# Shaping a minibinder against transcription elongation factor GreA

A phenylalanine projects from a helix of transcription elongation factor GreA, from the Patescibacteria group, and offers its aromatic ring to a 92-residue minibinder. Every structure and binding outcome described here comes from computation, and none has been measured.

Target sequence: MEYLTPEGLEKIKKELDYLKNIKRREIAERLRQAISFGDLTENASYREAKEAQSFMEGKIAKLEDLLRNTSVQKKEKTGWVQIGSVVLVSSNSHKEKFEIVGANEGNPIERKISYNSPLGQMLLDKPEGAFVEIDTPSGKVKYKIIKID

Starting binder sequence: GRLTRQFKAVYERIGANILWNGNMMLILEPLEEELLGEVEDEIVRRAARELFSFIRRRLIENPGISNWELFREFKRKYREVYRRVEEEEAAQ

Backbone model:
């Protein structure tokens, strides 16, 4: 079961519609044009179009699976980190706020952490006062959870 | 130097997305478009494209790959490409 915000669910529906009704057709056209050159074994345009097709079809399959297995979750007041929580953490006197968001709604720049990401899984279900060690691209960082809103 | 520092920033941004998001297949294209548009140096841009191509290929080959495993493979690929950026910078 995947959990999403209502906004996240709507974005998924729009993305799926675009992929199925516009992008799929664009890639089919690129393939048709690449094939018109007659020699597929040395055709970089054909290879690139086939890779784009494979990735797009995988993305469509993933989005369709997400829609079949999705529950929209409303934040509940608990003493534990959950989807929708805003978590204040500290490391070496530096404080940051993270928001726990739905399955594909993560955004490091906006400090949004998908609940099912590596980082989200380490934070989920933790109480105030808990310590978590987070892997970053530059190394490990230890945070203390100060407040859960 | 400057180029390797810029490339490291690219690595850190992509890596943060792997660790903070649950589904890289859904966010990879927007991330690539945004990040490649911000990169000014062609050597760094080419290196960034190599990282995105690597991730895309791995997601196609193993759609069920865990983000932890993807991150480890991504880090290994980054170190390989980093050496080439370093060599190209030194040759300038």
């Amino acid at each position: 079961m995947e959990y999403l915000t209502p906004e996240g669910l709507e974005k998924i529906k729009k993305e799926l519609d675009y992929l199925k009704n516009i992008k799929r057709r664009e890639i089919a056209e690129r393939l048709r044009q690449a094939i018109s050159f007659g020699d597929l074994t040395e055709n970089a345009s054909y290879r690139e179009a086939k890779e784009a097709q494979s990735f797009m079809e995988g993305k469509i399959a993933k989005l369709e699976d997400l829609l079949r297995n999705t529950s929209v979750q409303k934040k509940e007041k608990t003493g534990w980190v959950q989807i929708g929580s805003v978590v204040l953490v500290s490391s070496n006197s530096h404080k940051e706020k993270f928001e726990i968001v739905g399955a594909n709604e993560g955004n490091p720049i906006e400090r949004k952490i998908s609940y099912n990401s590596p980082l989200g899984q380490m934070l989920l279900d933790k109480p105030e006062g808990a310590f978590v060690e987070i892997d970053t691209p530059s190394g490990k960082v230890k945070y203390k959870i100060i407040k859960i809103d | 130097g400057r180029l390797t520092r810029q490339f490291k920033a690219v690595y850190e941004r992509i890596g943060a997305n792997i660790l903070w998001n649950g589904n890289m297949m859904l966010i990879l294209e927007p991330l690539e478009e945004e990040l490649l548009g911000e990169v000014e140096d062609e050597i760094v841009r080419r290196a960034a494209r190599e990282l995105f191509s690597f991730i895309r290929r791995r997601l196609i080959e193993n759609p069920g790959i865990s983000n932890w495993e993807l991150f480890r493979e991504f880090k290994r690929k980054y170190r390989e490409v980093y050496r080439r950026v370093e060599e190209e910078e030194a040759a300038q």

That ring is the target's Phe55, and the binder's second and third helices gather around it. The first helix lies against the target's Pro108 and Pro137 and ends beside the strand carrying Ile113 and Ser114, while the fourth reaches the target's Pro118. Each mutant is compared with the baseline, meaning the best design so far.

## 1. Methionine in place of Ala16

With methionine in place of Ala16, the mutant comes out ahead in the prediction. Alanine, on the binder's first helix, touches only the target's Pro108. Methionine keeps that contact and also reaches Pro137, while the binder's Leu19 gains contact with the target's Ile134. A long, flexible, nonpolar side chain probably fills the space between the proline rings better than a methyl group can. Met16 enters the baseline.

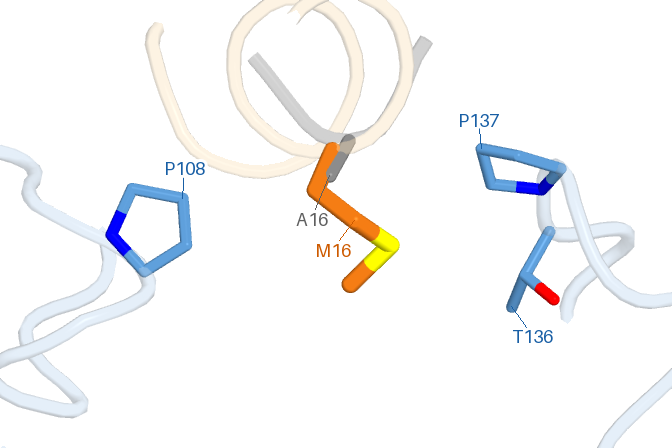
Methionine (orange) in place of Ala16 (gray), with the target's Pro108, Thr136 and Pro137 in blue. Throughout, dashed lines are the polar contacts of just the one model drawn; some don't hold up in repeat predictions, and the text doesn't count them.

## 2. Phenylalanine in place of Trp20

Phenylalanine in place of Trp20 is superior by the score. At the end of the first helix, tryptophan lies against the target's Phe98, Pro108, Arg111, Lys112, Ile113 and Leu119. Phenylalanine keeps the nonpolar partners and gives up Arg111 and Lys112. The hydrogen bond between its backbone and that of the target's Ser114 persists, and another backbone bond shifts from Ser117 to Ser114. The smaller ring may sit more comfortably in this hydrophobic pocket. Phe20 is carried forward.

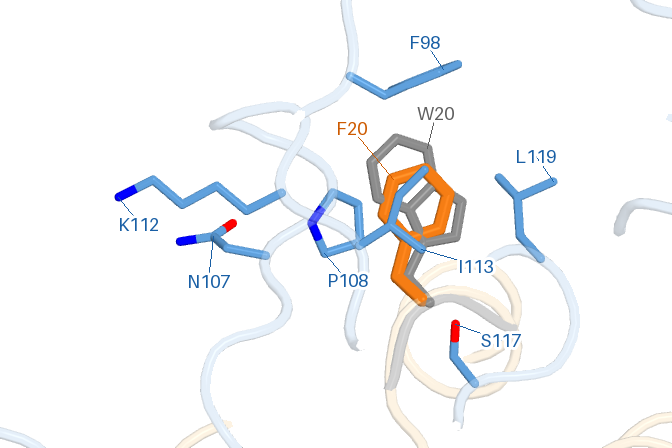
Phenylalanine in place of Trp20, among target residues including Phe98, Pro108, Ile113 and Leu119.

## 3. Alanine in place of Glu34

Alanine in place of Glu34 leaves the prediction about level. Neither side chain makes lasting contact with the target from this second-helix position, which probably explains why losing the charge matters little. The baseline keeps Glu34.

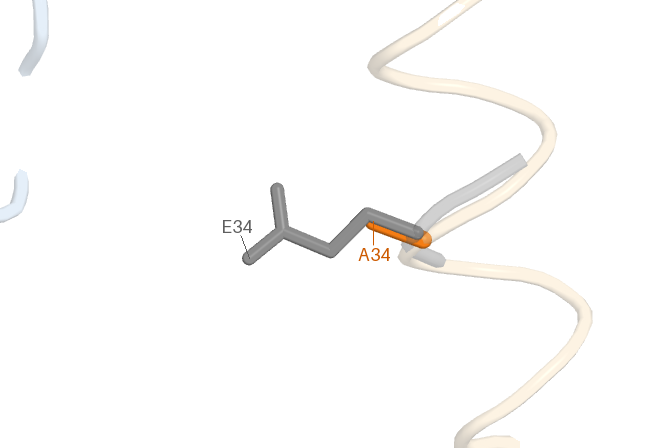
Alanine in place of Glu34, with no target residue near enough to show.

## 4. Phenylalanine in place of Leu19, isoleucine in place of Phe20

Phenylalanine in place of Leu19, together with isoleucine in place of Phe20, comes out far behind in the prediction. Phe19 retains leucine's backbone hydrogen bonds and its contacts with the target's Pro118, Ile134 and Thr136, and extends to Asp135 and Pro137. Ile20 picks up the target's Asn107 but loses Phe98 and Leu119. Elsewhere, the binder's Met16 parts from Pro108, and its Phe71 from Asp135 and Thr136.

The new ring may crowd Phe71 aside, and the short, branched isoleucine may leave the pocket underfilled. Either replacement could be responsible, and neither is kept.

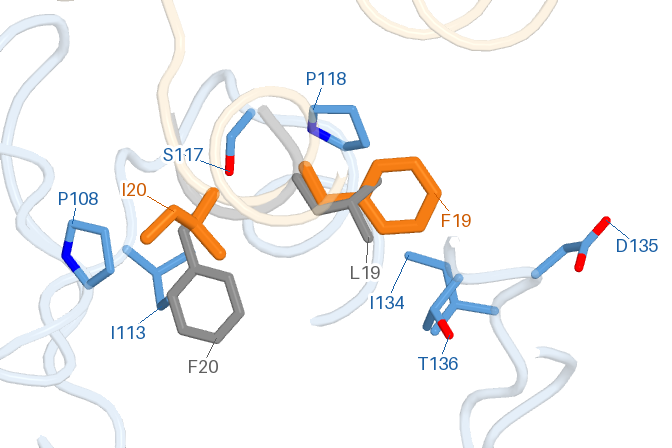
Phenylalanine in place of Leu19 and isoleucine in place of Phe20, near the target's Pro108, Ile113, Pro118 and Ile134.

## 5. Glutamate in place of Asp41

The mutant with glutamate in place of Asp41 roughly ties with the baseline. The replacement preserves the negative charge in a binder loop, and neither residue engages the target in a sustained way. Asp41 stays.

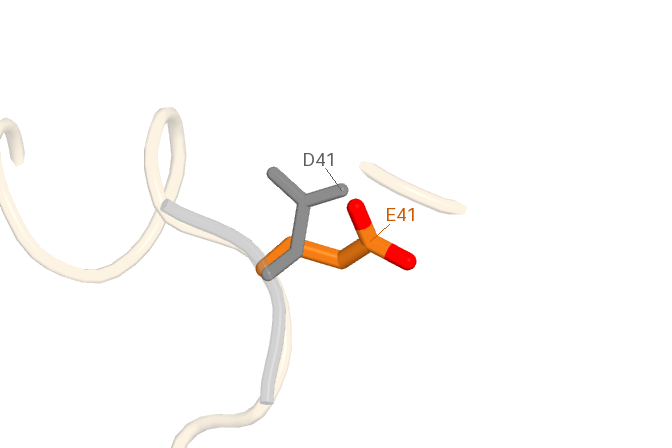
Glutamate in place of Asp41, too far from the target for any of its residues to appear.

## 6. Glutamine in place of Gly22

Glutamine in place of Gly22 is inferior by the score. Glycine, in the loop after the first helix, only grazes the target's Ala103, Ser114, Asn116 and Ser117, whereas glutamine rests against Asn116. That added contact does not explain the setback. Glycine allows backbone angles that other residues resist, so a side chain may strain or crowd this turn. Gly22 is retained.

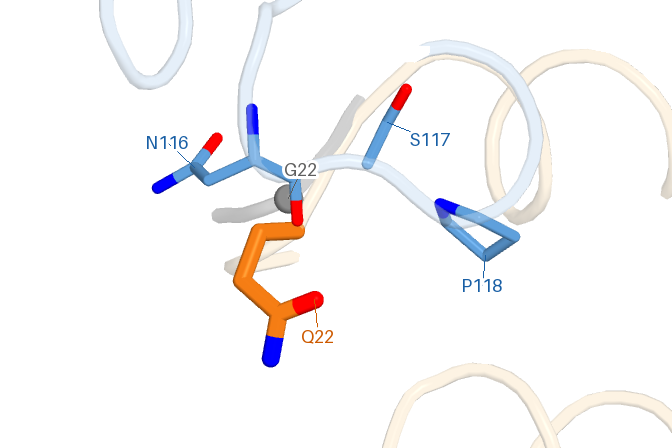
Glutamine in place of Gly22, beside the target's Asn116, Ser117 and Pro118.

## 7. Methionine in place of Phe20, leucine in place of Trp68

Methionine in place of Phe20 and leucine in place of Trp68 together put the mutant ahead in the prediction. Met20 keeps the target's Phe98, Pro108 and Ile113, trades Leu119 for Arg111, and retains the backbone pairing with Ser114, though the additional bond to that serine goes. On the fourth helix, Leu68 still meets the target's Pro118 but lacks tryptophan's reach to Met122 and Ile134.

The lost contacts do not account for a gain. Perhaps flexible methionine adapts to the pocket, or the smaller leucine relieves crowding. The credit cannot be divided, and both join the baseline.

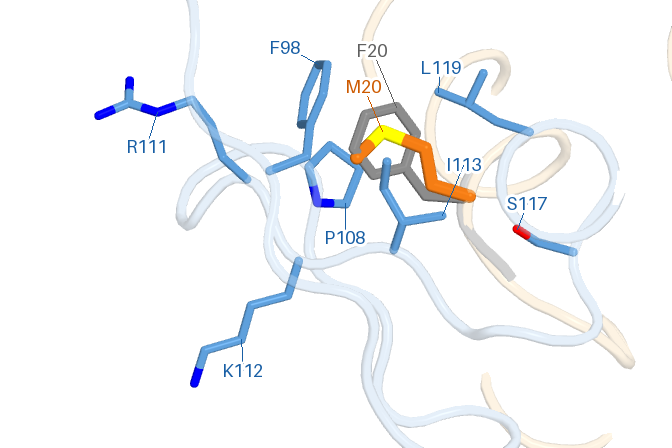
Methionine in place of Phe20, with target residues including Phe98, Pro108, Arg111 and Ile113.

## 8. Tyrosine in place of Met20, alanine in place of Phe71

With tyrosine in place of Met20 and alanine in place of Phe71, the design falls behind in the prediction. Tyr20 gains the target's Lys112 and Leu119 but loses Phe98 and Arg111. Phe71, on the fourth helix, covers the target's Asp135, Thr136 and Pro137; alanine holds none of them, and the salt bridge from the binder's Lys75 to Asp135 disappears too. Uncovering this patch is a plausible cost, although tyrosine's hydroxyl may also suit the pocket poorly. Both replacements are dropped.

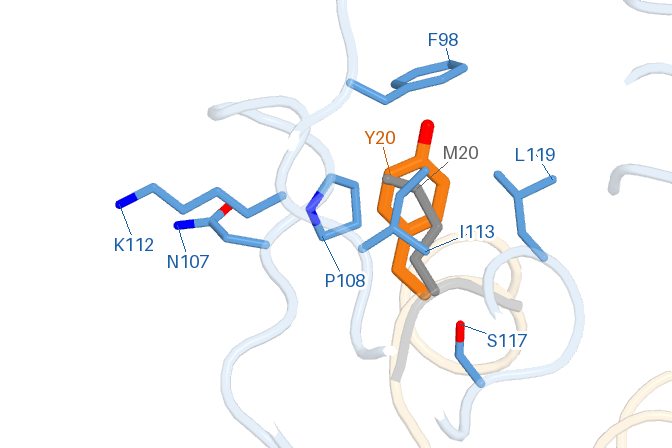
Tyrosine in place of Met20, near the target's Phe98, Pro108, Lys112, Ile113 and Leu119.

## 9. Glutamine in place of Leu19

By the score, glutamine in place of Leu19 is inferior. The backbone hydrogen bonds to the target's Ser117 and Leu119 survive, as does contact with Pro118. Glutamine bonds to the backbone of Asp135 but surrenders leucine's packing against Ile134 and Thr136. The binder's Tyr11, Met16 and Glu29 also gain contacts, without rescuing the result. A hydrogen bond apparently fails to repay the cost of taking a polar amide out of water and losing nonpolar packing. Leu19 remains.

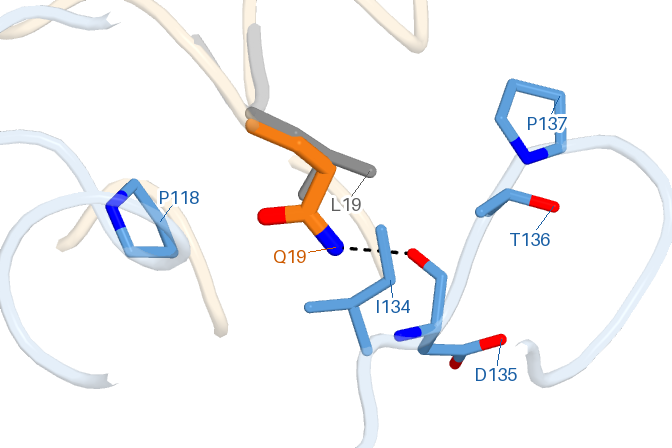
Glutamine in place of Leu19, with the target's Pro118 and Ile134 through Pro137.

## 10. Phenylalanine in place of Met20, methionine in place of Arg56

Phenylalanine in place of Met20, paired with methionine in place of Arg56, comes out behind in the prediction. Phe20 exchanges the target's Arg111 for Lys112 and Leu119 and adds a backbone hydrogen bond to Ser114. On the third helix, Met56 leans on the target's Phe55 as arginine does, and the binder's Glu29 now touches that ring too.

The contacts reveal no clear cause. The result fits a preference for methionine at position 20, but losing arginine's charge could equally matter. The baseline is unchanged.

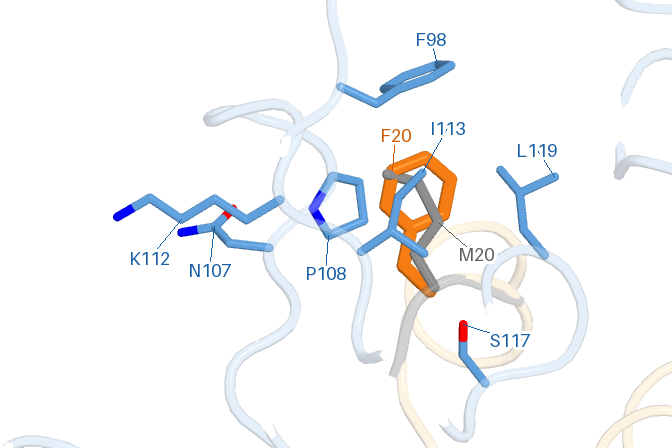
Phenylalanine in place of Met20, among the target's Phe98, Pro108, Lys112, Ile113 and Leu119.

## 11. Methionine in place of Asn67

Methionine in place of Asn67 makes little difference to the prediction. Both residues touch the target's Pro118 from the fourth helix, suggesting that this spot accepts polar and nonpolar side chains. New contacts from the binder's Met20 and Leu26 to the target's Ser114 and Lys62, respectively, bring no evident advantage. Asn67 stays.

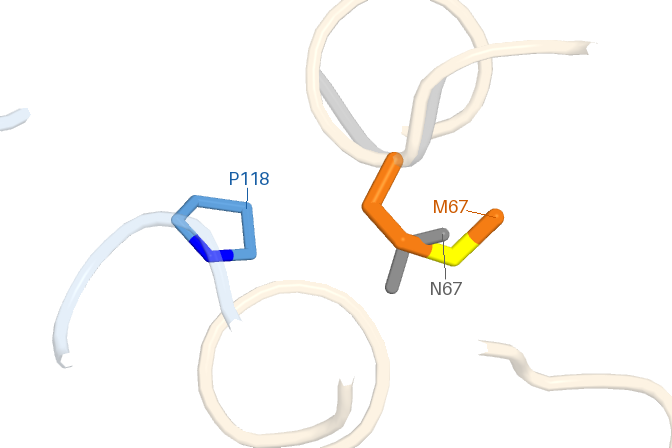
Methionine in place of Asn67, next to the target's Pro118.

## 12. Leucine in place of Gly22

Leucine in place of Gly22 leaves the mutant behind in the prediction. Like glutamine, it exchanges glycine's glancing contacts for packing against the target's Asn116. The binder's Met20 shifts from Arg111 to Leu119, and both it and Tyr11 gain hydrogen bonds. Since a polar and a nonpolar replacement both lose ground, the likely issue is space or backbone geometry. The baseline keeps glycine.

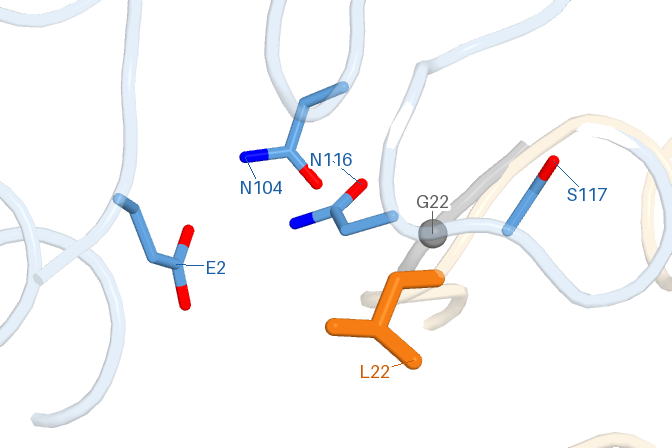
Leucine in place of Gly22, with the target's Glu2, Asn104, Asn116 and Ser117.

## 13. Valine in place of Arg13

Valine in place of Arg13 is on a par with the baseline by the score. Arginine, on the first helix, merely brushes the target's Ile109, and valine finds no stable partner, so little seems to be at stake. Arg13 is retained.

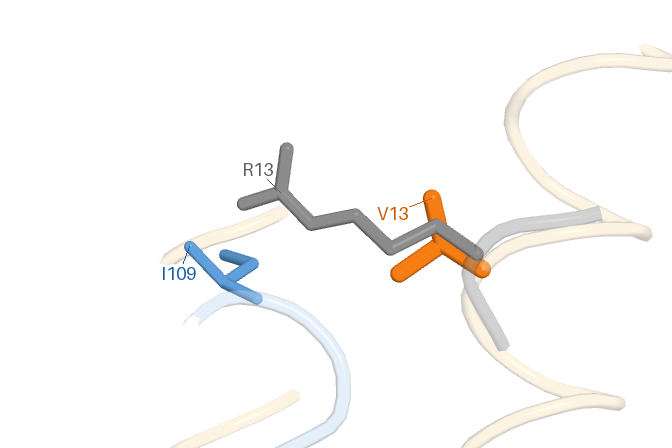
Valine in place of Arg13, near the target's Ile109.

## 14. Histidine in place of Glu12

With histidine in place of Glu12, the prediction is essentially unchanged. Either first-helix residue lies against the target's Pro137 and hydrogen-bonds to Ser138, so the negative charge appears dispensable. The binder's Leu26 also gains contact with the target's Lys62, to no clear effect. Glu12 stays.

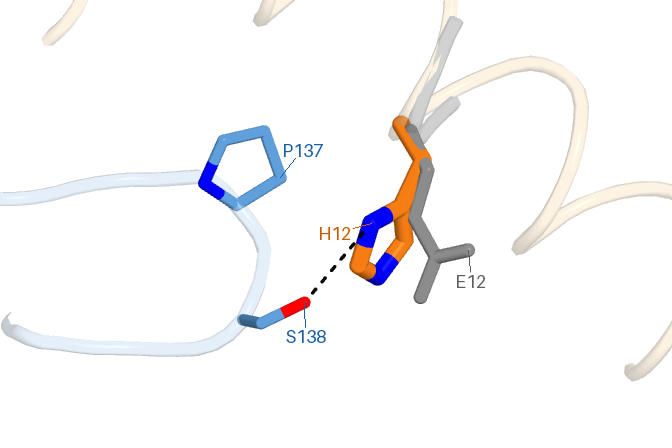
Histidine in place of Glu12, beside the target's Pro137 and Ser138.

## 15. Valine in place of Phe52

Valine in place of Phe52 comes out about even in the prediction. This third-helix position forms no persistent contact with the target in either form, consistent with the neutral result. The replacement is not carried forward.

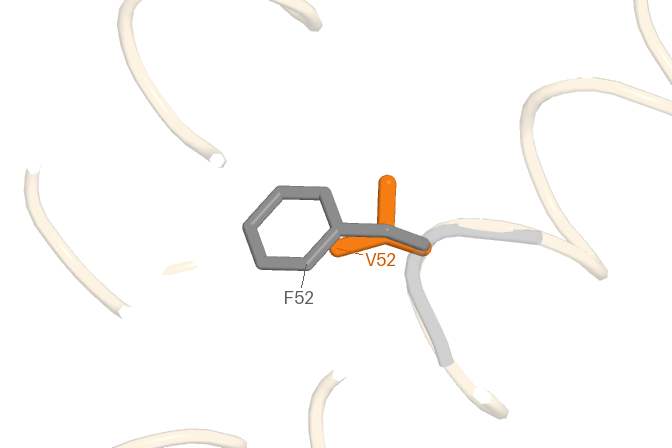
Valine in place of Phe52, with no target residue within drawing range.

## The resulting design

The best design overall is mutant 7, which carries Met16, Met20 and Leu68. It comes out far ahead of the start in the prediction, and its interface is modelled with confidence.

Final binder sequence: GRLTRQFKAVYERIGMNILMNGNMMLILEPLEEELLGEVEDEIVRRAARELFSFIRRRLIENPGISNLELFREFKRKYREVYRRVEEEEAAQ

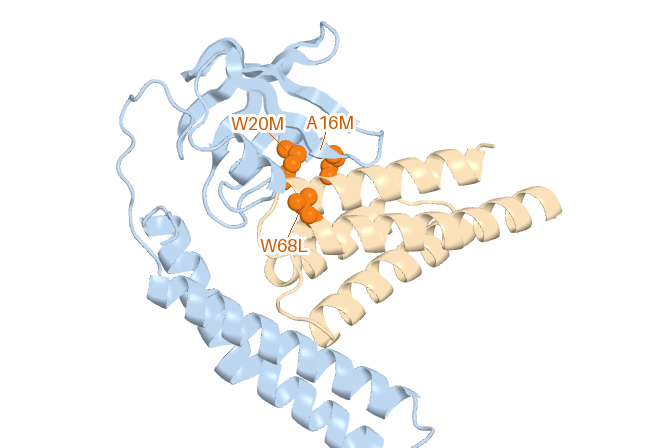
The whole final complex, with the target pale blue, the binder pale orange and the side chains that differ from the start as orange spheres.

## What GreA wants from a binder

The predictions favor nonpolar side chains at the end of the binder's first helix. Methionine at 16 spans the target's Pro108 and Pro137, and leucine at 19 meets Pro118, Ile134 and Thr136. Position 20 occupies the pocket of Phe98, Pro108 and Ile113, where phenylalanine is preferred to tryptophan and the best design uses methionine, in combination with leucine at 68. Backbone hydrogen bonds to the target's Ser114, Ser117 and Leu119 align this segment.

Around it, the favored design keeps Phe71 over the target's Asp135 to Pro137, with Lys75 pairing with Asp135. The binder's Met25, Leu28, Arg56, Leu59 and Ile60 surround the target's Phe55, though their individual contributions are untested. The replacements tried at binder positions 12, 13, 34, 41, 52 and 67 make little difference.

The predictions argue against a bulky side chain at 22, glutamine at 19, and above all phenylalanine at 19 combined with isoleucine at 20. They also disfavor Tyr20 with Ala71, and Phe20 with Met56. On this surface, the fit of a side chain appears to matter more than how many neighbors it touches.